The target is a HutD/Ves family protein from Microbacterium.

Target sequence: MRLLARSGRSVAPWRNGGGQTSEIAVAPAASANREFDWRLSIARIDRDGDFSAYPGVDRLLMPLSEGGLELLVDGVRRSIPRFDVIRFPGEADVSAAGVTAPSLDLNVMVNREFGTASLACQVVERVHLVGGRSGEVTAIIALDGDLRVSGERLEREDAVLSDEAETIEVTGAGRIAIARVRPA

Starting minibinder sequence: MSLMEFLLDEVEQVFEANQDPELAAAAYERALRNNEGWFSEADREEFARRAEQFLRDRGHDVTLPRR

Computed backbone of the complex, before any changes:
Amino acid sequence: MRLLARSGRSVAPWRNGGGQTSEIAVAPAASANREFDWRLSIARIDRDGDFSAYPGVDRLLMPLSEGGLELLVDGVRRSIPRFDVIRFPGEADVSAAGVTAPSLDLNVMVNREFGTASLACQVVERVHLVGGRSGEVTAIIALDGDLRVSGERLEREDAVLSDEAETIEVTGAGRIAIARVRPA
Amino acid sequence: MSLMEFLLDEVEQVFEANQDPELAAAAYERALRNNEGWFSEADREEFARRAEQFLRDRGHDVTLPRR
């Protein structure tokens, strides 16, 4: 497994100036007709505004900030509580609404031709075991609390990435996000 | 592999790693909530039946919500 510390990330402002994206990890596309096979990132949304479209991509989004996030998805209002997840197609017309303070969210994107992804929050009370598998990506992102992964202290938004058959031990008290990506 | 099959495998992994049917049931329920609108009625029924059978085969008789 690899530690991917928050402090080591590239950060890109959005072209419209309404936020920024910090990339946790990316699998570059094997095909020149798409940007990536999958991507894991944290975005900061500073004001209402449109999301970029990603044709051929499935998206999962988890709000990380107090108050959650309100989205318009193809004209339908969706209120997503903090640490809940919304799955939506990258083709959807999506915008942030009702933003009154900078709002963080965790994003998992997967190209449909490449495979399938999942995202969920898990409460850790003393020990939680996460199973890694060879040929799949498993990411653990520290969300809050006091957490260690295999003895390594995680600060909030730090991630651990695994693509091996292994048992990953999470200890302490807090919350993690678990993201998985499986090739087709 | 369908989304349902992928998420079922996740529920199974949670049980196998932790040997805890309550954690597996919680993982199942999160999978339903986090993927609302992405399962057909038939897929939701199949997801529940397969998750219940997996746990029953391992000595745990649980009833899981279909919605």
């Amino acid at each position: 497994m690899r530690l991917l510390a928050r402090s080591g990330r590239s950060v890109a402002p959005w072209r419209n100036g309404g936020g920024q994206t910090s990339e946790i990890a990316v699998a570059p596309a094997a095909s020149a007709n798409r940007e990536f096979d999958w991507r894991l990132s944290i975005a900061r949304i500073d004001r209402d505004g449109d999301f970029s479209a990603y044709p051929g991509v499935d998206r999962l989004l988890m709000p990380l900030s107090e108050g959650g996030l309100e989205l318009l998805v193809d004209g339908v209002r969706r209120s997503i509580p903090r640490f809940d997840v919304i799955r939506f197609p990258g083709e959807a017309d999506v915008s942030a609404a009702g933003v009154t303070a900078p709002s963080l969210d965790l994003n998992v994107m997967v190209n449909r031709e490449f495979g399938t992804a999942s995202l969920a929050c898990q409460v850790v009370e003393r020990v939680h075991l996460v199973g890694g598998r060879s040929g799949e990506v498993t990411a653990i992102i520290a969300l809050d609390g006091d957490l260690r992964v295999s003895g390594e202290r995680l600060e909030r938004e730090d991630a651990v990435l695994s693509d091996e058959a292994e048992t990953i031990e999470v200890t302490g008290a807090g919350r993690i996000a678990i993201a998985r990506v499986r090739p087709a | 592999m369908s989304l349902m099959e992928f998420l079922l495998d996740e529920v199974e992994q949670v049980f196998e790693a932790n040997q805890d049917p309550e954690l597996a049931a919680a993982a199942y329920e999160r999978a339903l909530r986090n993927n609302e609108g992405w399962f057909s009625e038939a897929d939701r029924e199949e997801f529940a039946r397969r998750a219940e059978q997996f746990l029953r085969d391992r000595g745990h008789d649980v009833t899981l919500p279909r919605r």

All structures and binding outcomes described here come from computation, not measurement.

The first variant carries N34F in helix 2 of the binder, where the asparagine rests against target V85 and hydrogen-bonds to the backbone of target L119. This mutation is predicted to weaken binding greatly, and no reliable bound arrangement emerges. A phenyl ring cannot make that hydrogen bond and may be too bulky so near the target's backbone. The starting design remains the running best.

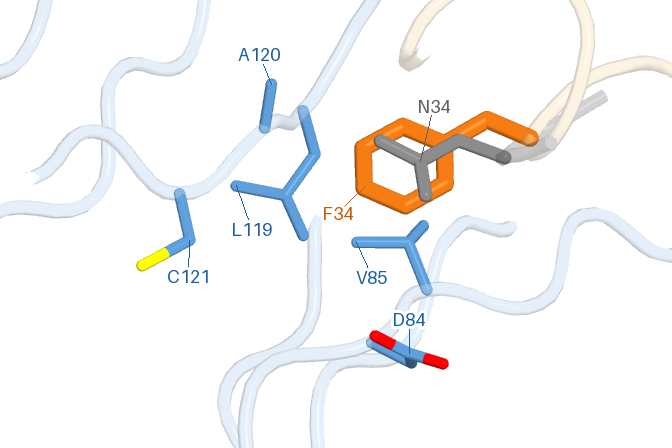
N34F overlaid on the earlier pose near target V85 and L119, with the old side chain gray, the new one orange and target residues blue. These views use one predicted model apiece and draw its polar contacts as dashes; the description keeps to bonds found in a majority of the models.

E10Q changes a helix 1 glutamate that hydrogen-bonds to target S118 and lies against target R180, forming a salt bridge. Predicted binding weakens sharply, leaving the binder's placement uncertain. Glutamine keeps the size and can still hydrogen-bond, so the missing negative charge is the likely cause.

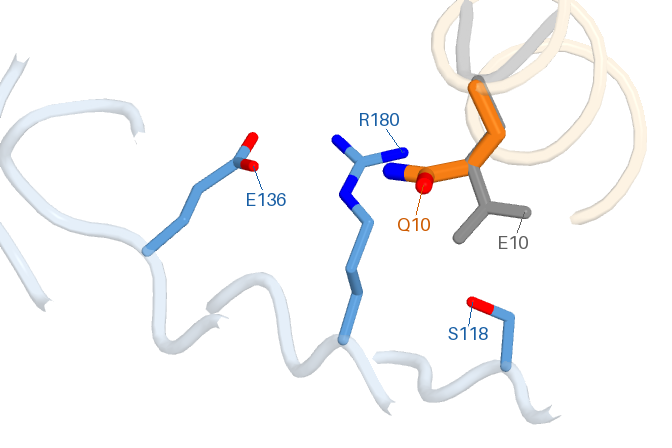
E10Q overlaid on the earlier pose, with target S118, E136 and R180.

Next, N35D is paired with W38Y. Binder N35 hydrogen-bonds to target R87, while W38, in a binder loop, bonds to the backbone of R87 and lies across target R87, F88 and P89. Together they are predicted to weaken binding severely. No dependable complex is modelled, and this variant alone cannot separate the new charge from the smaller ring.

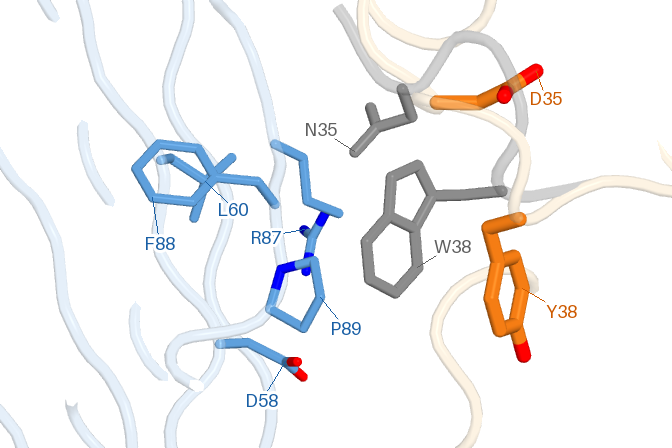
N35D and W38Y overlaid on the earlier pose, near target R87, F88 and P89.

N35D alone alters the same hydrogen-bonding partner of target R87 while leaving the tryptophan in place. It too is predicted to weaken binding greatly, with no clear docking position. Aspartate looks attractive beside arginine, but this site may need a neutral amide or a hydrogen-bond donor. N35D could therefore account for the previous result, leaving the effect of W38Y unknown.

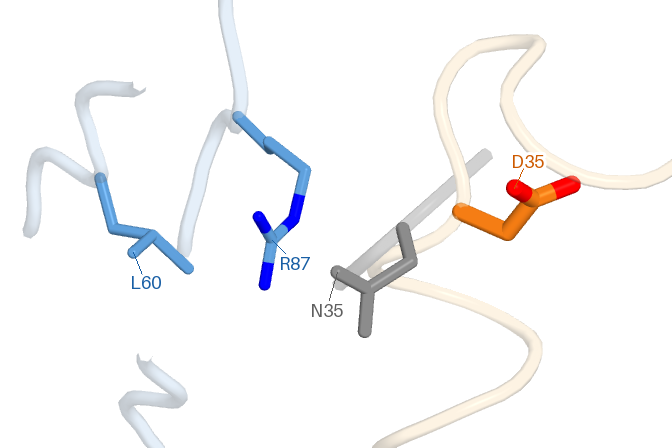
N35D overlaid on the earlier pose, beside target L60 and R87.

L3Q replaces a helix 1 leucine that leans on target R87. The prediction is much weaker binding, without a trustworthy bound structure. Arginine has a hydrocarbon stretch below its charged tip, and leucine probably suits that surface better than a polar amide does.

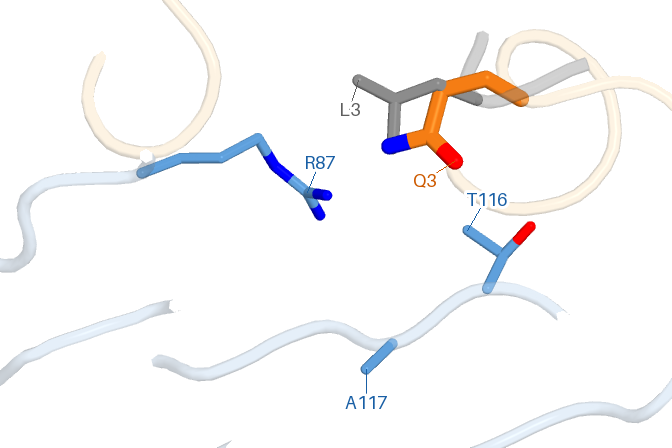
L3Q overlaid on the earlier pose, with target R87, T116 and A117.

Q13E and W38E come together. Binder Q13, in helix 1, touches target R133 and hydrogen-bonds to target R180, while binder W38 covers target R87 through P89. The pair is predicted to weaken binding drastically, and the new contacts cannot be assigned. Losing tryptophan's broad ring is a plausible cost, but neither mutation is tested alone.

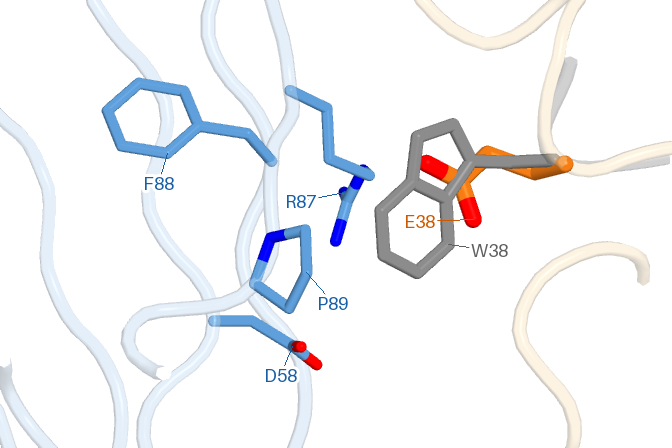
W38E overlaid on the earlier pose, near target D58, R87, F88 and P89.

F6L alters a helix 1 residue whose ring nestles against target T116, A117, S118, R180 and R182. Binding is predicted to weaken greatly, and the binder has no well-defined position. Leucine is still hydrophobic, which suggests that this patch depends on phenylalanine's size or flat shape.

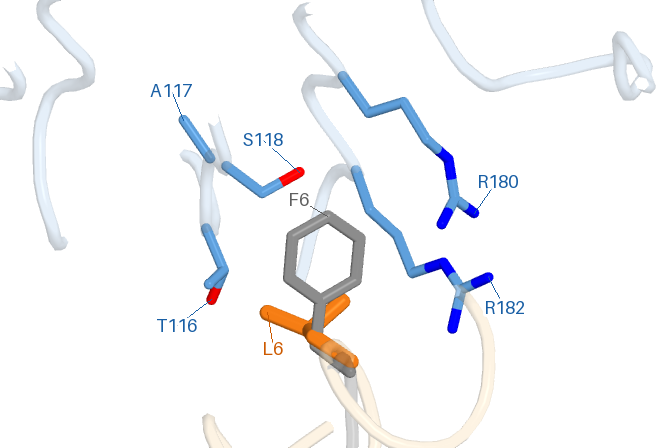
F6L overlaid on the earlier pose, among target T116, A117, S118, R180 and R182.

Another variant combines D9N and R30E. Binder D9, in helix 1, forms salt bridges with target R133 and R182, though it sits near the like-charged target E136. Binder R30, in helix 2, hydrogen-bonds to target Q122 and the backbone of C121. Much weaker binding is predicted, with no reliable geometry. The cause could be the lost negative charge at position 9, the lost donor and reversed charge at position 30, or both.

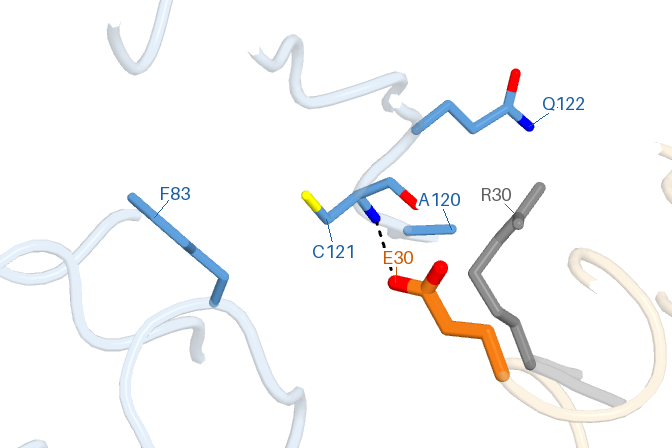
R30E with target F83, A120, C121 and Q122.

F6Y adds a hydroxyl to the binder ring that contacts target T116 through S118, R180 and R182. This is predicted to weaken binding severely, and the complex is left unresolved. The hydroxyl may lack room or a hydrogen-bonding partner. Taken with F6L, this suggests a close fit around phenylalanine.

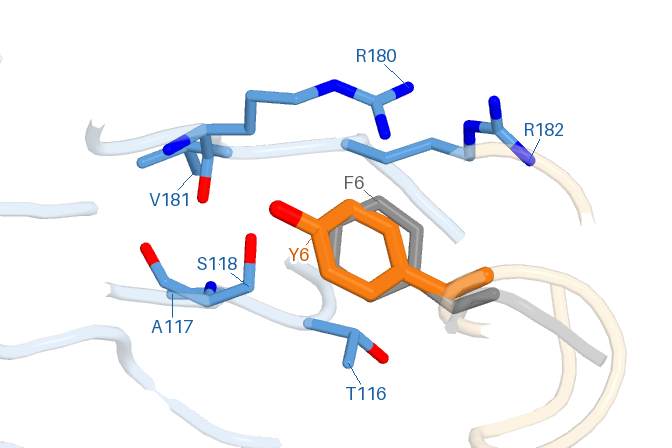
F6Y overlaid on the earlier pose, near target T116, S118, R180 and R182.

F6M with R30K swaps that same ring for a flexible chain and shortens the binder residue that bonds to target C121 and Q122. Predicted binding weakens greatly, and no convincing placement appears. Methionine lacks the flat ring, while lysine keeps arginine's charge without its spread of donors. Either could be responsible.

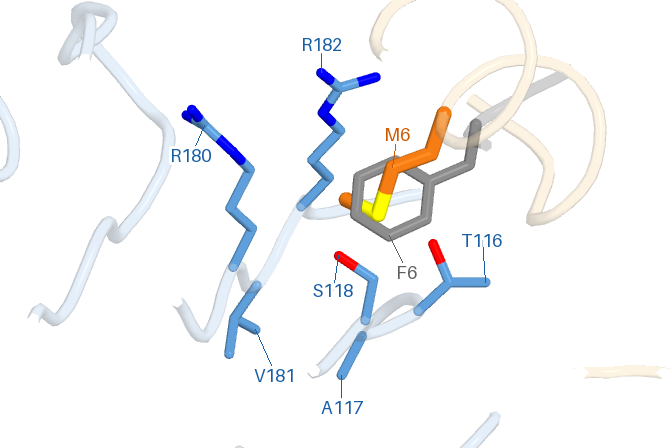
F6M among target T116, A117, S118, R180 and R182.

Y28H changes a helix 2 tyrosine that has no consistent contact with the target. The mutation is predicted to strengthen binding, and this variant becomes the running best. Histidine makes no lasting contact either, but binder N34 gains a hydrogen bond to the backbone of target V85. A subtle shift of the helix is possible, though the contacts at position 28 do not explain the gain.

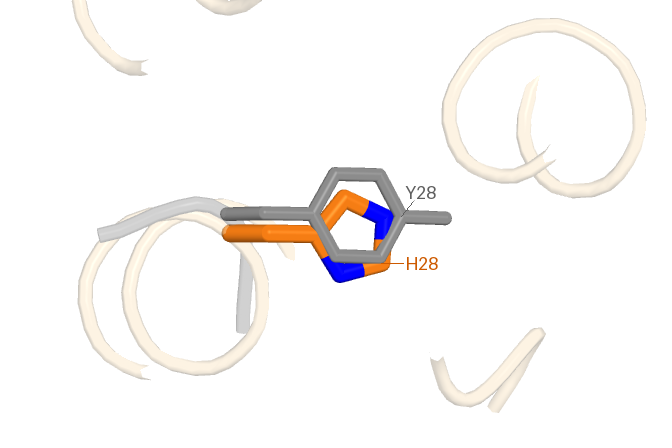
Y28H, with no target residue close enough to be drawn.

With H28 carried forward, Q13F replaces the glutamine that touches target R133 and hydrogen-bonds to target R180. It is predicted to weaken binding greatly. The new ring settles against target G131, R133 and R180, but the hydrogen bond is gone and binder F6 loses its contact with R180. The added packing apparently cannot repay those losses.

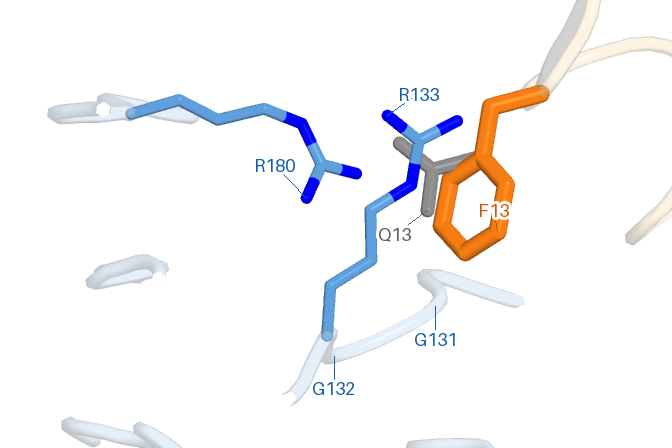
Q13F beside target G131, G132, R133 and R180.

L23D affects a helix 2 leucine that only grazes target Q122 and H128. Binding is predicted to be far weaker, and the bound arrangement becomes uncertain. Such light contacts do not explain so large a loss, although aspartate's poor fit to helices or its added charge might contribute.

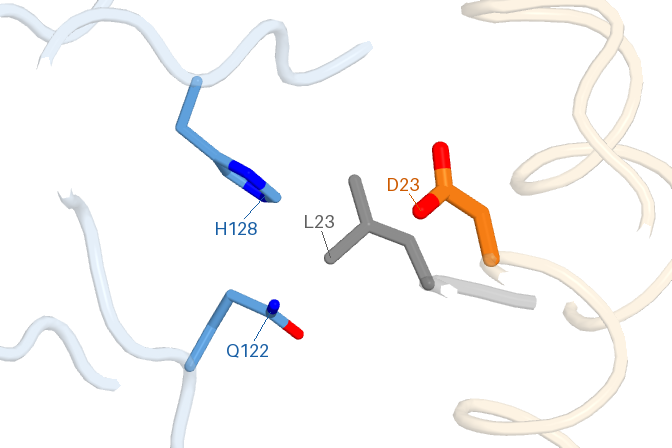
L23D near target Q122 and H128.

M1E changes the binder's first residue, a loop methionine lying against target R182. Predicted binding strengthens, so E1 joins H28 in the running best. Glutamate keeps the packing and adds a salt bridge to R182, which probably accounts for the gain.

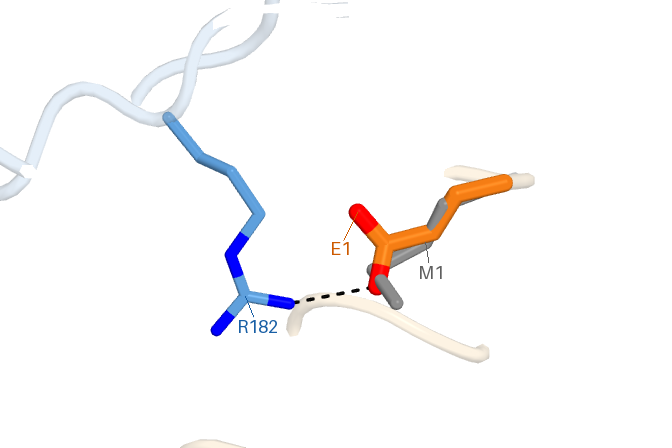
M1E beside target R182.

E1Q and Q13D then alter the binder's salt-bridge partner for target R182 and a hydrogen-bonding partner for target R180, respectively. The combination is predicted to weaken binding sharply, with no dependable picture of the interface. Glutamine gives up the charge at position 1, and aspartate may be too short at position 13, but their shares cannot be separated.

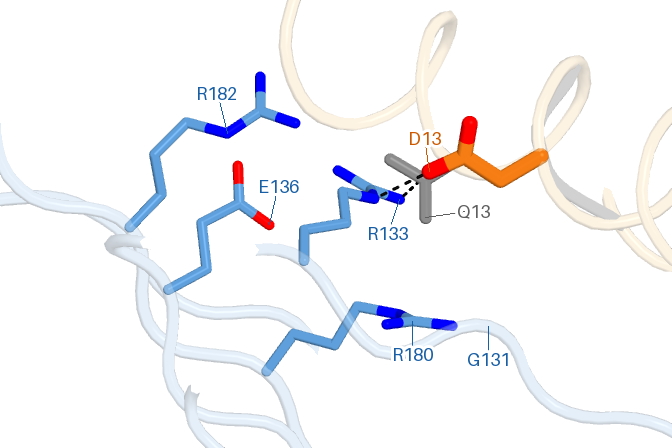
Q13D with target G131, R133, E136, R180 and R182.

L23M comes with R30L. Binder L23 brushes target Q122 and H128, while binder R30 hydrogen-bonds to target Q122 and the C121 backbone. A large weakening of binding is predicted, and the binder cannot be placed reliably. Leucine's side chain cannot make arginine's hydrogen bonds, which is a plausible cause, although R30 is never mutated alone.

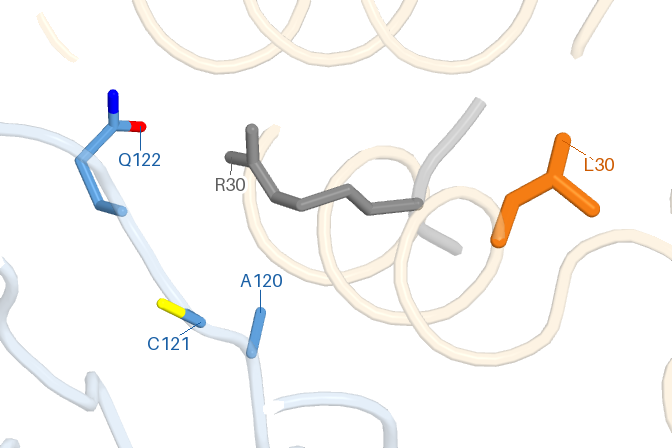
R30L overlaid on the earlier pose, with target A120, C121 and Q122.

A17L and F39L change a helix 1 alanine that touches target L129 and a loop phenylalanine with no persistent target contact. The pair is predicted to strengthen binding, and both enter the running best. Binder L17 now reaches target V130 as well as L129, while binder L39 still makes no regular contact. Fuller hydrophobic packing at position 17 is a reasonable explanation, but an indirect contribution from F39L cannot be excluded.

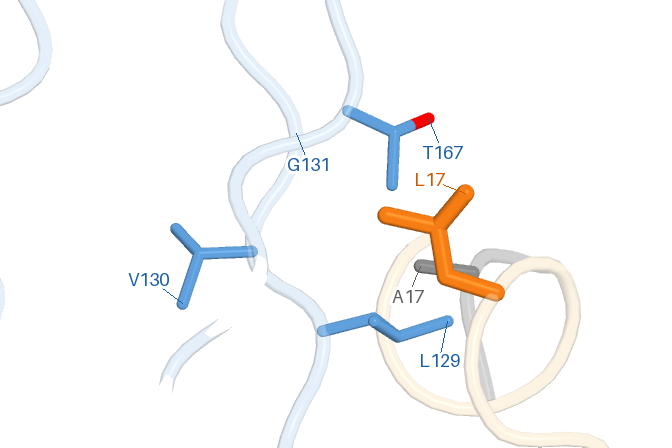
A17L near target L129, V130, G131 and T167.

L3V shortens the binder leucine that rests on target R87. This is predicted to weaken binding, so the leucine stays. Valine only skims target R87 and T116, and other contacts shift. Binder D9 trades its salt bridge with target R133 for a backbone hydrogen bond, binder E10 bonds to target Q122 instead of S118, and binder R30 loses its bond to Q122. Together with L3Q, this suggests that position 3 needs both reach and nonpolar character.

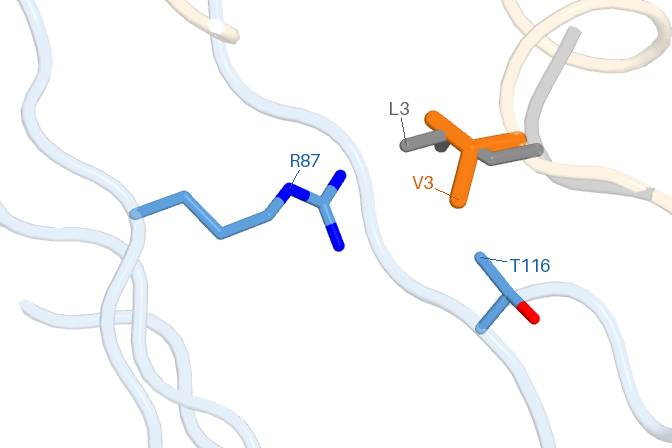
L3V beside target R87 and T116.

The best design overall carries M1E, A17L, Y28H and F39L. It is predicted to bind far more strongly than the starting design, and its interface is modelled with confidence.

Final sequence: ESLMEFLLDEVEQVFELNQDPELAAAAHERALRNNEGWLSEADREEFARRAEQFLRDRGHDVTLPRR

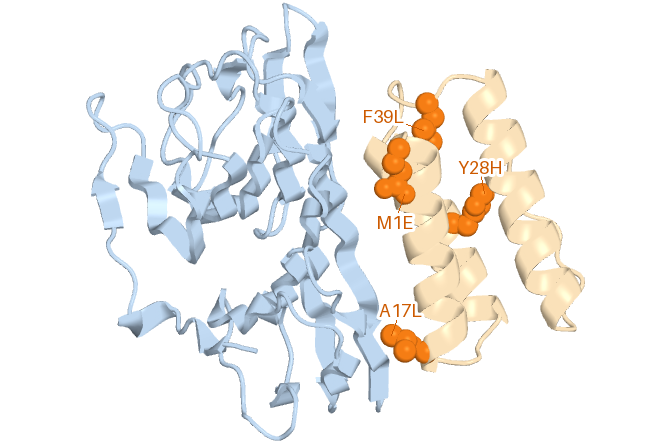
The final complex, with the target pale blue, the binder pale orange and the side chains changed by M1E, A17L, Y28H and F39L as orange spheres.

For this target, the predictions favor a binder that meets target R133, R180 and R182 with acidic side chains at positions 1, 9 and 10, arranged around a phenylalanine at position 6. Nearby, they favor glutamine at position 13, which in the final model hydrogen-bonds to target R180 and the backbone of G131. Leucine suits position 3, against target R87, and appears to suit position 17, against target L129 and V130.

The favored design also hydrogen-bonds to the backbone of the target's strands: binder N18 and N34 to target L129 and L119, and binder R30 and W38 to target C121 and R87, respectively. W38 also covers target F88 and P89, binder N35 bonds to target R87, and binder R33 pairs with target D84. Support for binder D9, L17, R30 and W38 comes from contacts and paired mutations, and for N18 and R33 from contacts alone. Binder H28 is favored without any steady contact.

The predictions argue against replacing the amides at binder positions 13 and 34 with phenylalanine, neutralizing E10, putting aspartate at 23 or 35, or making position 3 shorter or polar. They also disfavor leucine or tyrosine in place of F6, where even a closely related side chain appears to be a poor substitute.